# Design review: a nanobody against a phage tail assembly protein

The target was a phage tail assembly protein from Fretibacterium.

Target sequence: MQIKLSHPVVSDGTELRVLNLRRPKVRDVLLAAKIGGTDEEKEIRVLANLCEVAPDVVEELDMADYKKLQDGYRSFFEEDGRA

Starting nanobody, numbered sequentially and not by an antibody scheme: QVQLQESGGGLVQAGGSLRLSCAASGSFISFYDFGWYRQAPGKEREQVAGITSGGGTKYADSVKGRFTISRDNDTVYLQMNSLKPEDTAVYYCAAVTLLGLILFGQYKYWGQGTQVTVSS

In silico complex, binder last:
């Protein structure tokens, strides 16, 4: 899933205008459970892993672009027609 | 850490309206999902409405068309119209991160509750 950033971020000297959010696997959930931290830190780490970027990249996002990541992540669990 | 404080409860006649407010504080609040729950004496707590960080809403069948959840920055509202005696309960505001809701299927932070009493 491609997430276009309204406010690009810099990662290792490179400007990122798009993040590619992959579908979560069981391993991604287990990573959050093992690392610990606050609920916010865990969510940031999961999203960073799904985008294959360092957590610092997600922390530097504009808040509106972070909400796009949340909506993308939520959509993987919201299949049409299921309860 | 999230702290939630409800207000706006009270006594109202059947057919009346009330608006509940939930003041939320914390460093990440705009990214949280919120819900309104209620618990009548001798009954289990039930979710009456929910709102996502992106503004998506859901409602229990018992309140659809009568209750409206909304949010504005750090405040969550429940507009309750056409109130019935069976709506009498303690109403709770609750919050959770998106990841927390997906992993555990429940809200993590809870307010103290506000009493709503609907007289016949």
């Amino acid at each position: 899933m491609q997430i276009k950033l309204s406010h690009p971020v810099v990662s290792d000297g490179t400007e990122l205008r798009v993040l590619n959010l992959r579908r979560p696997k069981v391993r991604d959930v287990l990573l959050a459970a093992k690392i610990g931290g606050t609920d916010e830190e865990k969510e940031i780490r999961v999203l960073a892993n799904l985008c294959e970027v360092a957590p610092d990249v997600v922390e530097e996002l504009d808040m509106a672009d972070y909400k796009k990541l949340q909506d993308g992540y939520r959509s993987f669990f919201e299949e049409d027609g299921r309860a | 850490q999230v702290q939630l404080q409800e207000s706006g409860g009270g006594l109202v006649q059947a057919g009346g309206s009330l608006r509940l407010s939930c003041a939320a504080s914390g460093s990440f609040i705009s990214f949280y999902d919120f819900g309104w729950y209620r618990q009548a004496p001798g009954k289990e707590r039930e979710q009456v409405a929910g709102i996502t960080s992106g503004g998506g809403t859901k409602y229990a069948d018992s309140v659809k068309g009568r209750f409206t959840i909304s949010r504005d920055n750090d405040t969550v509202y429940l507009q309750m119209n056409s109130l019935k005696p069976e709506d009498t309960a303690v109403y709770y505001c609750a919050a959770v991160t998106l990841l927390g809701l997906i992993l555990f299927g429940q809200y993590k932070y809870w307010g103290q509750g506000t009493q709503v009493t609907v007289s016949s």

All structures and binding changes described here were computed predictions, not measurements.

## Mutant 1: Phe28 to Lys, Ser30 to Tyr

The starting design served as the first reference. In its CDR1, Phe28 rested against target Glu40 and Tyr66, while Ser30 only grazed target Met63 and Lys67.

Changing Phe28 to Lys and Ser30 to Tyr greatly weakened predicted binding, and both substitutions were dropped. The mutant could not be placed reliably on the target. Lost hydrophobic packing at position 28 or crowding at position 30 might have been responsible.

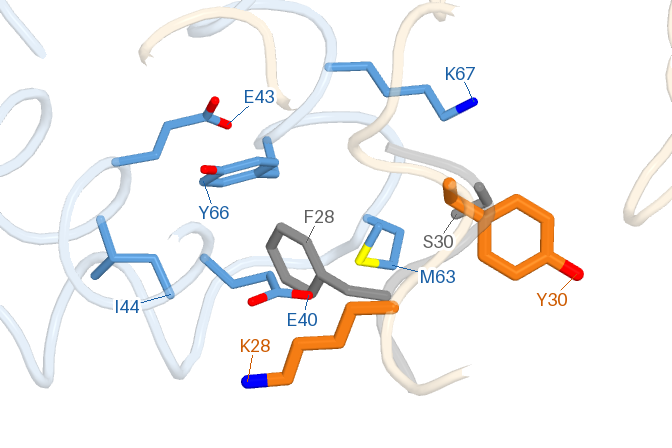
Phe28 to Lys and Ser30 to Tyr, with old side chains gray, new ones orange and target residues, including Glu40, Met63, Tyr66 and Lys67, blue. The close-ups each come from a single predicted structure, whose polar contacts are dashed; a bond that most other predictions lack is treated as absent in the text.

## Mutant 2: Ser53 to His, Gly54 to Val

In CDR2, Ser53 hydrogen-bonded to target Gln70 and Arg74, and Gly54 brushed target Asp71.

Once His and Val replaced them, the nanobody became a much weaker predicted binder, and the reference stood. No credible binding orientation emerged. Both substitutions added bulk close to a target helix, which suggested crowding without showing which mattered more.

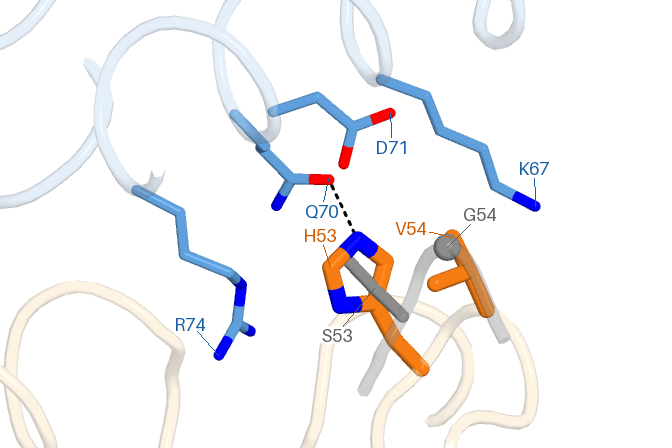
Ser53 to His and Gly54 to Val beside target Gln70, Asp71 and Arg74.

## Mutant 3: Leu98 to Gln

Leu98 in CDR3 lay against target Gln70, Tyr73 and Arg74, and its backbone hydrogen-bonded to target Glu43.

Per the model, Leu98 to Gln probably lowered affinity sharply, and it was rejected. The complex was no longer well defined. Glutamine is close to leucine in size, so the likely cost was burying a polar amide where the target offered an aromatic ring and the carbon stems of long side chains.

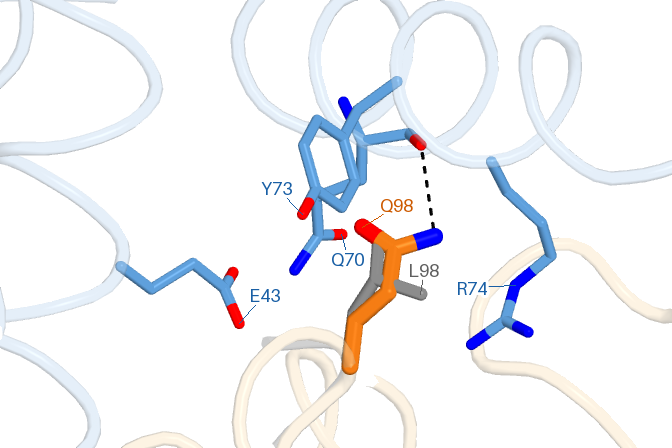
Leu98 to Gln among target Glu43, Gln70, Tyr73 and Arg74.

## Mutant 4: Gly100 to Glu

Gly100 in CDR3 had no lasting contact with the target.

Gly100 to Glu improved predicted binding, and this mutant became the reference. Glu100 packed against target Asp39, while binder Phe31 gained contacts with target Glu40 and Ile44. Two nearby acids would normally repel, so charge did not explain the gain. The added packing, or a stiffer loop after the loss of glycine, may have outweighed the repulsion.

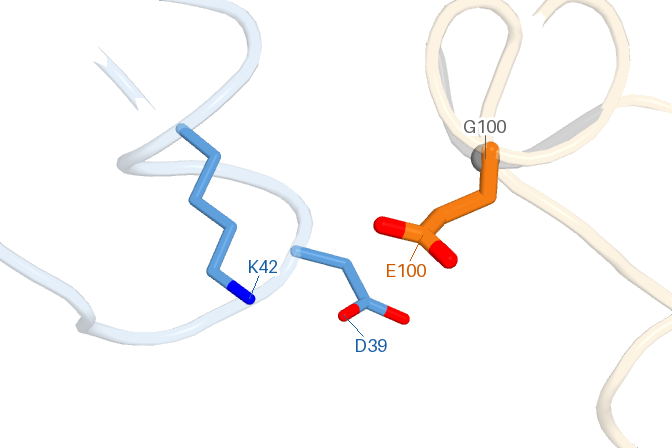
Gly100 to Glu near target Asp39 and Lys42.

## Mutant 5: Ser30 to Arg, Phe31 to Tyr, Leu103 to Met

Binder Ser30 skimmed target Met63 and Lys67. Its neighbour Phe31 touched target Glu40, Ile44, Met63 and Tyr66, with a backbone hydrogen bond to Gln70. In CDR3, Leu103 met target Val29.

With all three substitutions in place, predicted binding was neither appreciably tighter nor weaker, and none was kept. Arg30 reached target Met63, Tyr31 traded target Glu40 and Ile44 for packing on Lys67 and Gln70, and Met103 still met target Val29. Contacts seemed to have been rearranged with little net gain.

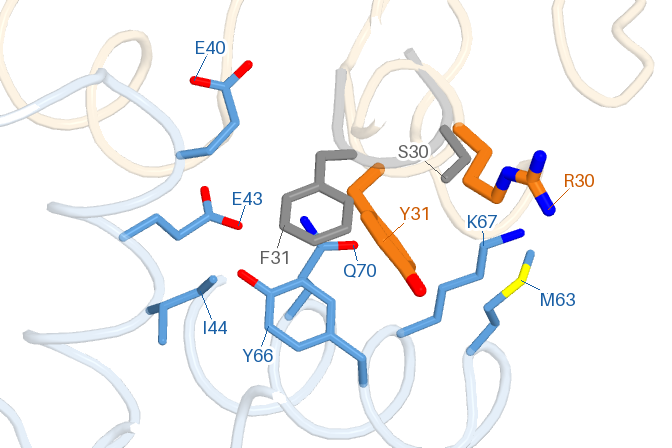
Phe31 to Tyr and Ser30 to Arg with target Glu40, Met63, Tyr66, Lys67 and Gln70.

## Mutant 6: Gly56 to Arg

Gly56 in CDR2 did not consistently touch the target.

According to the model, Gly56 to Arg probably left affinity about where it was, so the reference did not change. Arg56 formed a salt bridge with target Glu78 but also approached the positive target Arg74. Attraction and repulsion may have roughly cancelled.

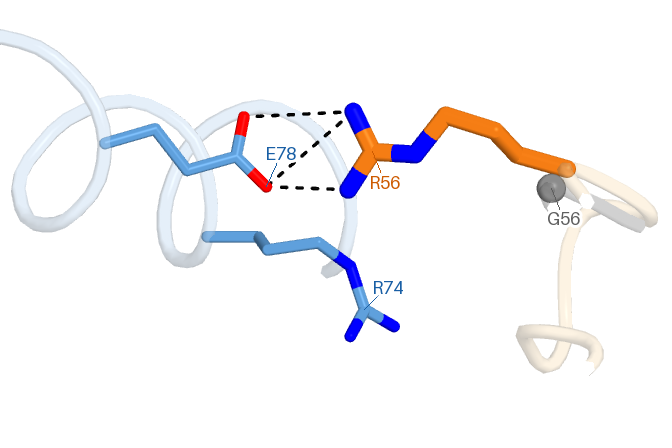
Gly56 to Arg with target Arg74 and Glu78.

## Mutant 7: Ser53 to His, Leu99 to Ala

Binder Ser53 hydrogen-bonded to target Gln70. Leu99 in CDR3 nestled among target Val29, Lys42, Glu43, Val46 and Tyr73, its backbone bonded to Glu43.

Ser53 to His with Leu99 to Ala weakened modelled binding, and the pair was set aside. Ala99 retained only the contacts with target Glu43. His53 hydrogen-bonded to target Gln70 and Asp71, but binder Phe31 lost its backbone bond to that glutamine. Either an underfilled hydrophobic site or the disturbed hydrogen bonding could have caused the decline.

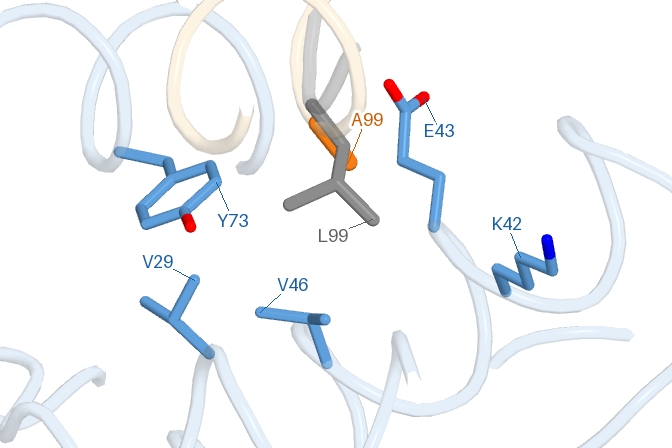
Leu99 to Ala among target Val29, Lys42, Glu43, Val46 and Tyr73.

## Mutant 8: Tyr32 to Phe, Asp33 to Asn, Ser53 to Lys

In CDR1, Tyr32 packed against and hydrogen-bonded to target Glu40, and Asp33 formed a salt bridge with target Arg74. In CDR2, Ser53 bonded to target Gln70.

Once these substitutions were introduced, the nanobody became a far weaker binder in the model, and they were discarded. Its placement was uncertain, but each change had a plausible cost: Phe32 lacked the bonding hydroxyl, Asn33 lacked the negative charge, and Lys53 brought a positive charge toward target Arg74.

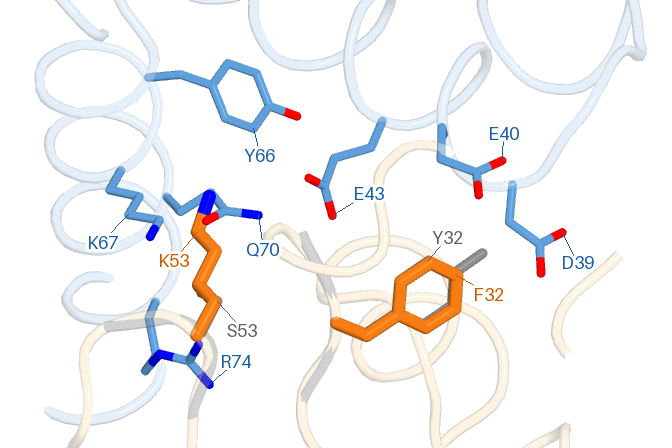
Ser53 to Lys and Tyr32 to Phe, overlaid on the reference pose, with target Glu40, Gln70 and Arg74.

## Mutant 9: Tyr109 to Thr

Tyr109, at the end of CDR3, hydrogen-bonded to target Asp39.

The model indicated that Tyr109 to Thr probably cut affinity substantially, so tyrosine stayed. Thr109 made no persistent target contact, and a new backbone bond from binder Gln1 to target Glu40 did not compensate. Threonine also carries a hydroxyl, but was presumably too short to deliver it to the aspartate.

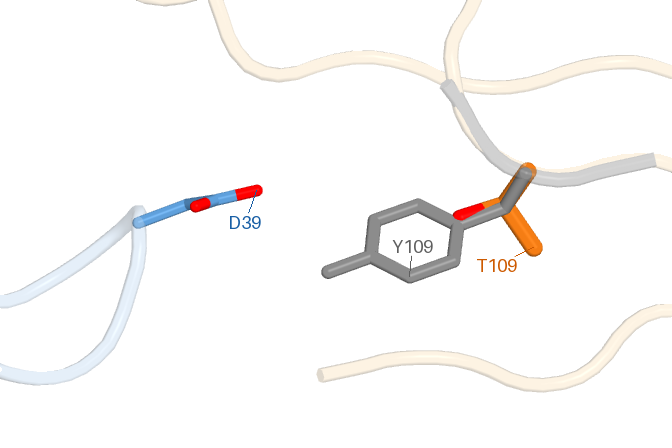
Tyr109 to Thr with target Asp39.

## Mutant 10: Glu100 to Gly, Phe104 to Pro

In CDR3, Glu100 leaned on target Asp39, while Phe104 had no regular partner on the target.

Returning Glu100 to Gly while changing Phe104 to Pro markedly weakened predicted binding, and the reference was retained. Neither new residue engaged the target, and the nanobody shifted. Despite some new contacts, binder Leu99 lost its backbone bond to target Glu43, and binder Tyr32 and Thr97 lost packing. The reversion undid an earlier gain, and proline may also have distorted the loop.

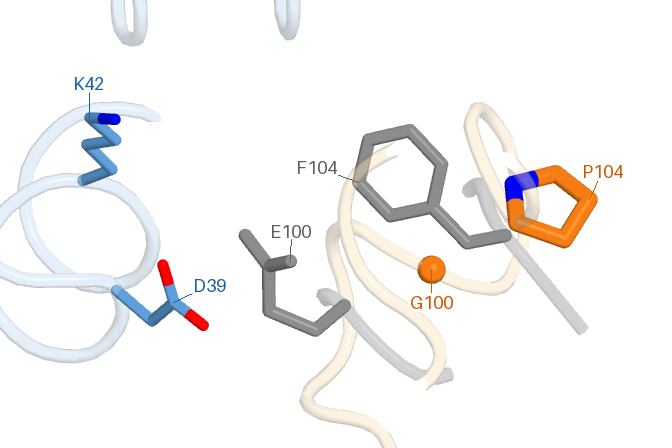
Glu100 to Gly and Phe104 to Pro with target Asp39 and Lys42.

## Mutant 11: Phe28 to Asn, Phe31 to Ile, Leu99 to Val

Binder Phe28 touched target Glu40, and binder Phe31 spanned target Glu40, Ile44, Met63 and Tyr66. In CDR3, Leu99 occupied the site lined by target Val29, Lys42, Glu43, Val46 and Tyr73.

Once the three smaller residues were introduced, the nanobody became a tighter predicted binder and the new reference. Asn28 still touched target Glu40, Ile31 packed against target Glu40 and Tyr66, and Val99 met target Ala32, Glu43, Val46 and Tyr73. The backbone bonds from positions 31 and 99 survived. Binder Ile102 now reached target Val29, and binder Leu103 reached target Leu30 and Ala32. Less bulk may have let CDR3 settle closer, although no single substitution could be credited.

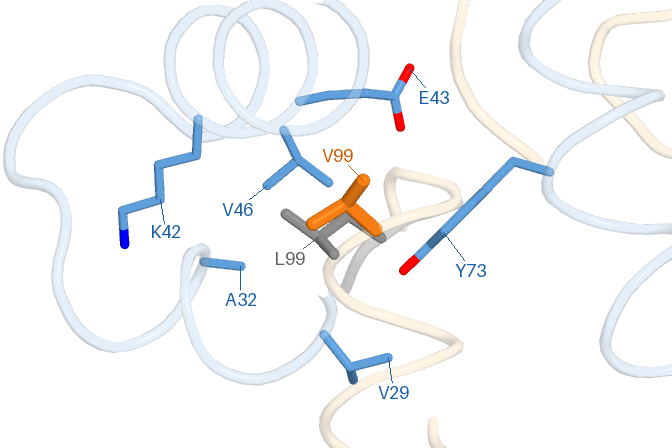
Leu99 to Val among target Val29, Ala32, Glu43, Val46 and Tyr73.

## Mutant 12: Ser53 to Arg

Binder Ser53 still hydrogen-bonded to target Gln70.

Per the model, Ser53 to Arg probably reduced affinity severely, and it was not adopted. No dependable complex was predicted. Every earlier mutant that enlarged this residue had also lost ground, which suggested limited room, perhaps compounded here by repulsion from target Arg74.

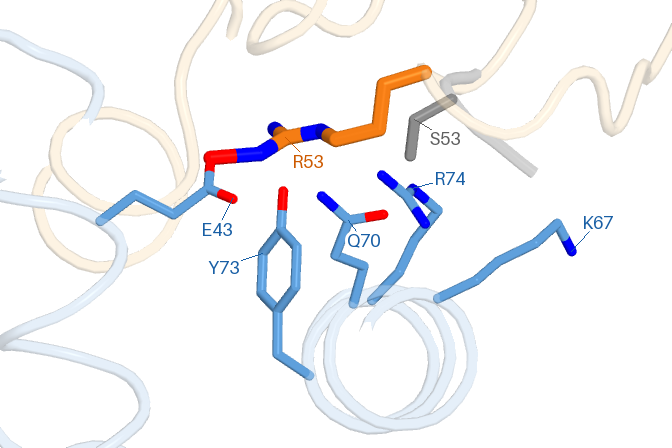
Ser53 to Arg near target Lys67, Gln70, Tyr73 and Arg74.

## Mutant 13: Gly56 to Arg

In the current reference, binder Gly56 still lacked a stable target contact.

Gly56 to Arg had essentially no effect on predicted binding, and the reference stayed as it was. As in mutant 6, the arginine paired with target Glu78 while lying near target Arg74, again consistent with offsetting charges.

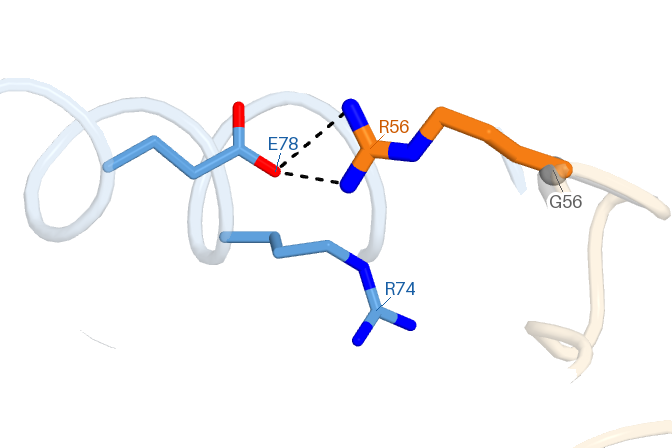
Gly56 to Arg beside target Arg74 and Glu78.

## Mutant 14: Phe34 to Val, Gly56 to Arg

Neither Phe34 in CDR1 nor Gly56 in CDR2 made sustained contact with the target.

With Val34 and Arg56 introduced together, the nanobody became a tighter binder in the model, and both were carried forward in the new reference. Arg56 had the same charged neighbours as before, and Val34 stayed off the interface. Binder Tyr109 gained packing against target Asp39, while binder Asn28 lost target Glu40. Since Arg56 alone had been neutral, the gain appeared to need Val34, by itself or with the arginine. The contacts did not clearly explain it, though the smaller residue might have changed how the loops sat.

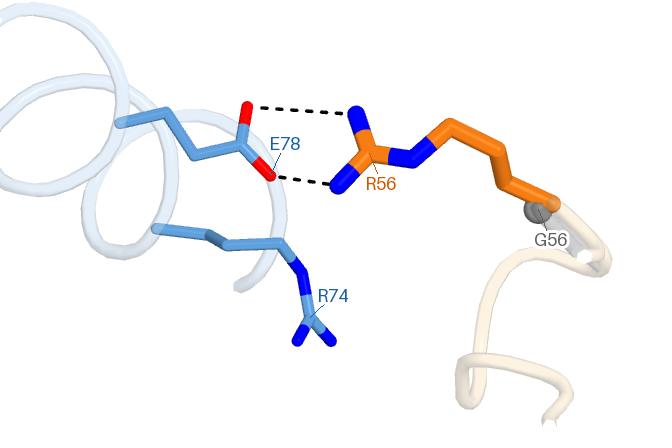
Gly56 to Arg near target Arg74 and Glu78.

## Mutant 15: Thr52 to Leu, Ile102 to Met

Thr52 in CDR2 lay against target Arg74, and Ile102 in CDR3 covered target Val29, Tyr73 and Phe77.

By the model's estimate, the two substitutions probably lowered affinity a great deal, and neither was kept. The binding orientation became unreliable. Both exchanged a compact, beta-branched side chain for a longer one, so poor shape fit at either site was plausible.

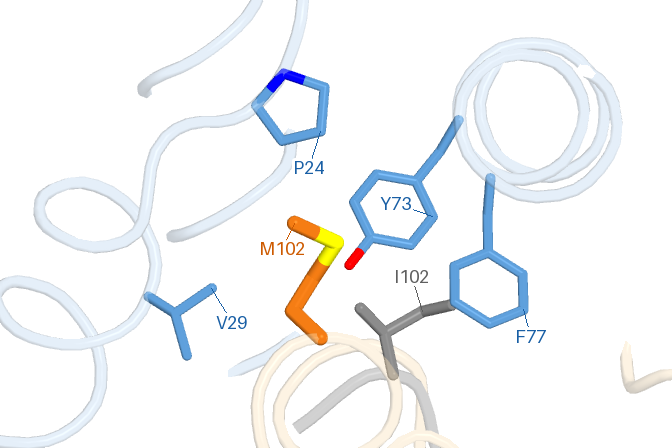
Ile102 to Met with target Pro24, Val29, Tyr73 and Phe77.

## Mutant 16: Ser30 to Val

In this reference, the backbone of binder Ser30 hydrogen-bonded to target Lys67.

Ser30 to Val strongly weakened computed binding, and serine remained. There was no trustworthy pose from which to read contacts. Arginine had been tolerated here in mutant 5, so size alone seemed an unlikely cause. Valine's branching next to the backbone may have disfavoured the shape CDR1 needed.

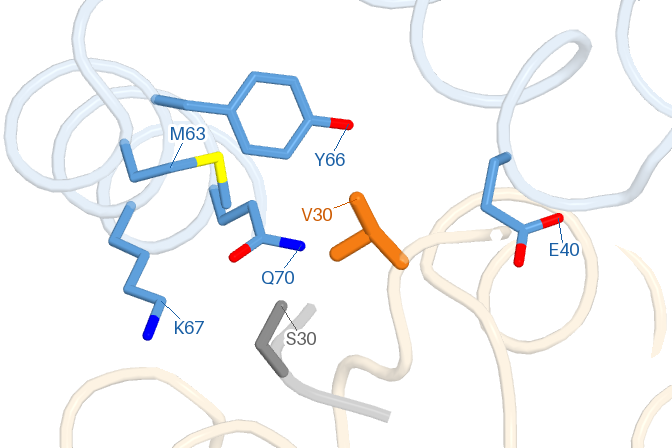
Ser30 to Val, overlaid on the reference pose, with target Met63, Tyr66 and Lys67.

## Mutant 17: Leu103 to Trp, Tyr109 to Gly

Binder Leu103 lay across target Val29, Leu30, Ala32 and Ala33. Binder Tyr109 both packed against and hydrogen-bonded to target Asp39.

Once Trp103 and Gly109 were introduced, the nanobody was predicted to bind far more weakly, and the reference held. Trp103 touched target Val26, Val29 and Leu30 but neither alanine. Gly109 did not engage the target, and binder Ile102 and Lys108 each lost packing. Given mutant 9, removing the tyrosine could have sufficed, leaving tryptophan's own effect unresolved.

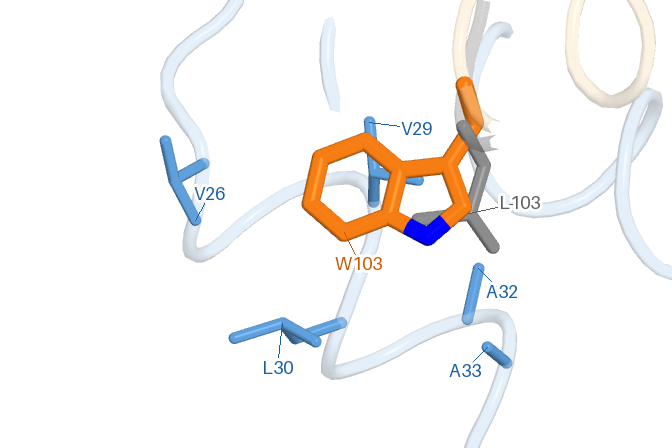
Leu103 to Trp with target Val26, Val29, Leu30, Ala32 and Ala33.

## Mutant 18: Asp33 to Asn, Val99 to Gly, Lys108 to Glu

Binder Asp33 and Lys108 formed salt bridges with target Arg74 and Asp39, respectively. Binder Val99 sat against target Glu43, Val46 and Tyr73.

Per the model, this combination probably caused a large drop in affinity, and it went no further. The mutant found no convincing placement. It gave up both charge pairs and a hydrophobic side chain, and any of these losses could have contributed.

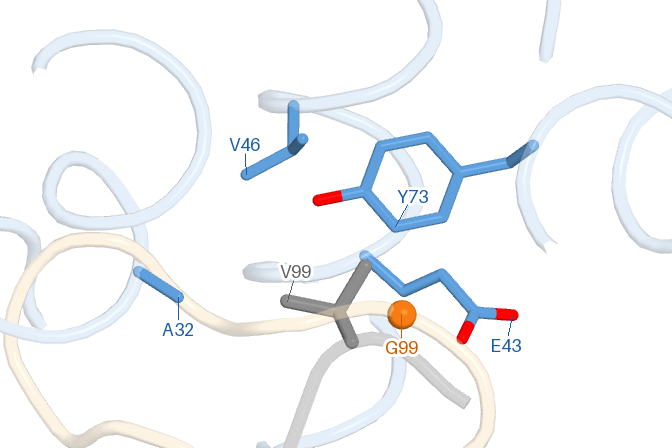
Val99 to Gly, overlaid on the reference pose, with target Ala32, Glu43, Val46 and Tyr73.

## Mutant 19: Tyr32 to Ile, Asp33 to Phe, Ser53 to Asn

Binder Tyr32, Asp33 and Ser53 made polar links to target Glu40, Arg74 and Gln70, respectively.

Replacing them with Ile, Phe and Asn greatly weakened predicted binding, and the reference was unchanged. As in mutant 8, which altered the same positions, no clear binding mode remained. Both results suggested that this polar group helped position the nanobody, without ranking its members.

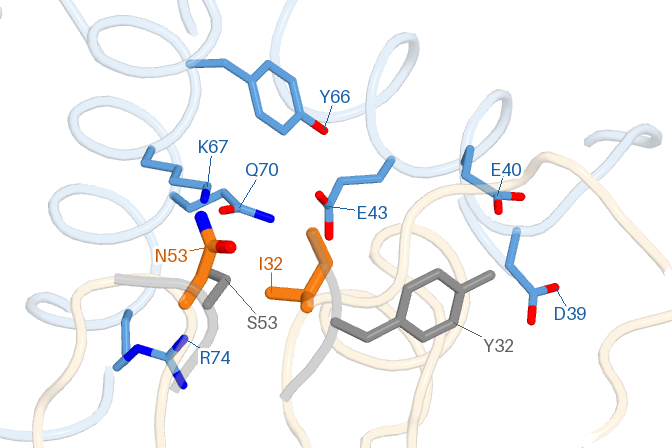
Ser53 to Asn and Tyr32 to Ile, overlaid on the reference pose, with target Glu40, Gln70 and Arg74.

## The final design and what the target wanted

Mutant 14 was the best design overall, with a confidently modelled interface and far better predicted binding than the start. It carried Phe28 to Asn, Phe31 to Ile, Phe34 to Val, Gly56 to Arg, Leu99 to Val and Gly100 to Glu.

Final sequence: QVQLQESGGGLVQAGGSLRLSCAASGSNISIYDVGWYRQAPGKEREQVAGITSGGRTKYADSVKGRFTISRDNDTVYLQMNSLKPEDTAVYYCAAVTLVELILFGQYKYWGQGTQVTVSS

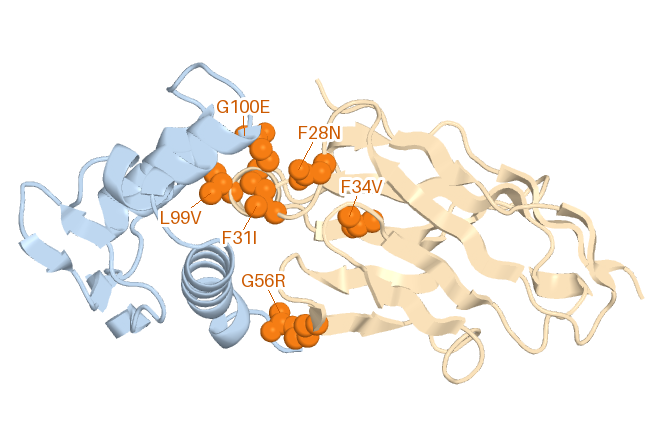
The final complex, with the target pale blue, the binder pale orange and side chains that differ from the start as orange spheres.

The predictions favored a CDR3 core of moderately sized aliphatic residues. Binder Leu98, Val99 and Ile102 surrounded target Tyr73, and binder Leu103 covered the target helix from Val29 to Ala33. The clearest evidence for a nonpolar side chain came at position 98.

Around that core they favored specific polar partners: binder Tyr32 for target Glu40, an acidic Asp33 for target Arg74, a small Ser53 for target Gln70, and Lys108 with the long-reaching Tyr109 for target Asp39. Of these, only Ser53 and Tyr109 were tested singly. Glutamate was preferred to glycine at binder position 100 despite its acidic neighbour. Smaller residues at 28, 31, 34 and 99 were favored in the combinations carried forward, whereas the Arg56 salt bridge alone brought no clear gain.

The predictions argued against valine at binder position 30, larger residues at 53, glutamine at 98 and shortening Tyr109. Less directly, they discouraged trimming position 99 below valine, placing proline at 104 or giving up the charges at 33 and 108.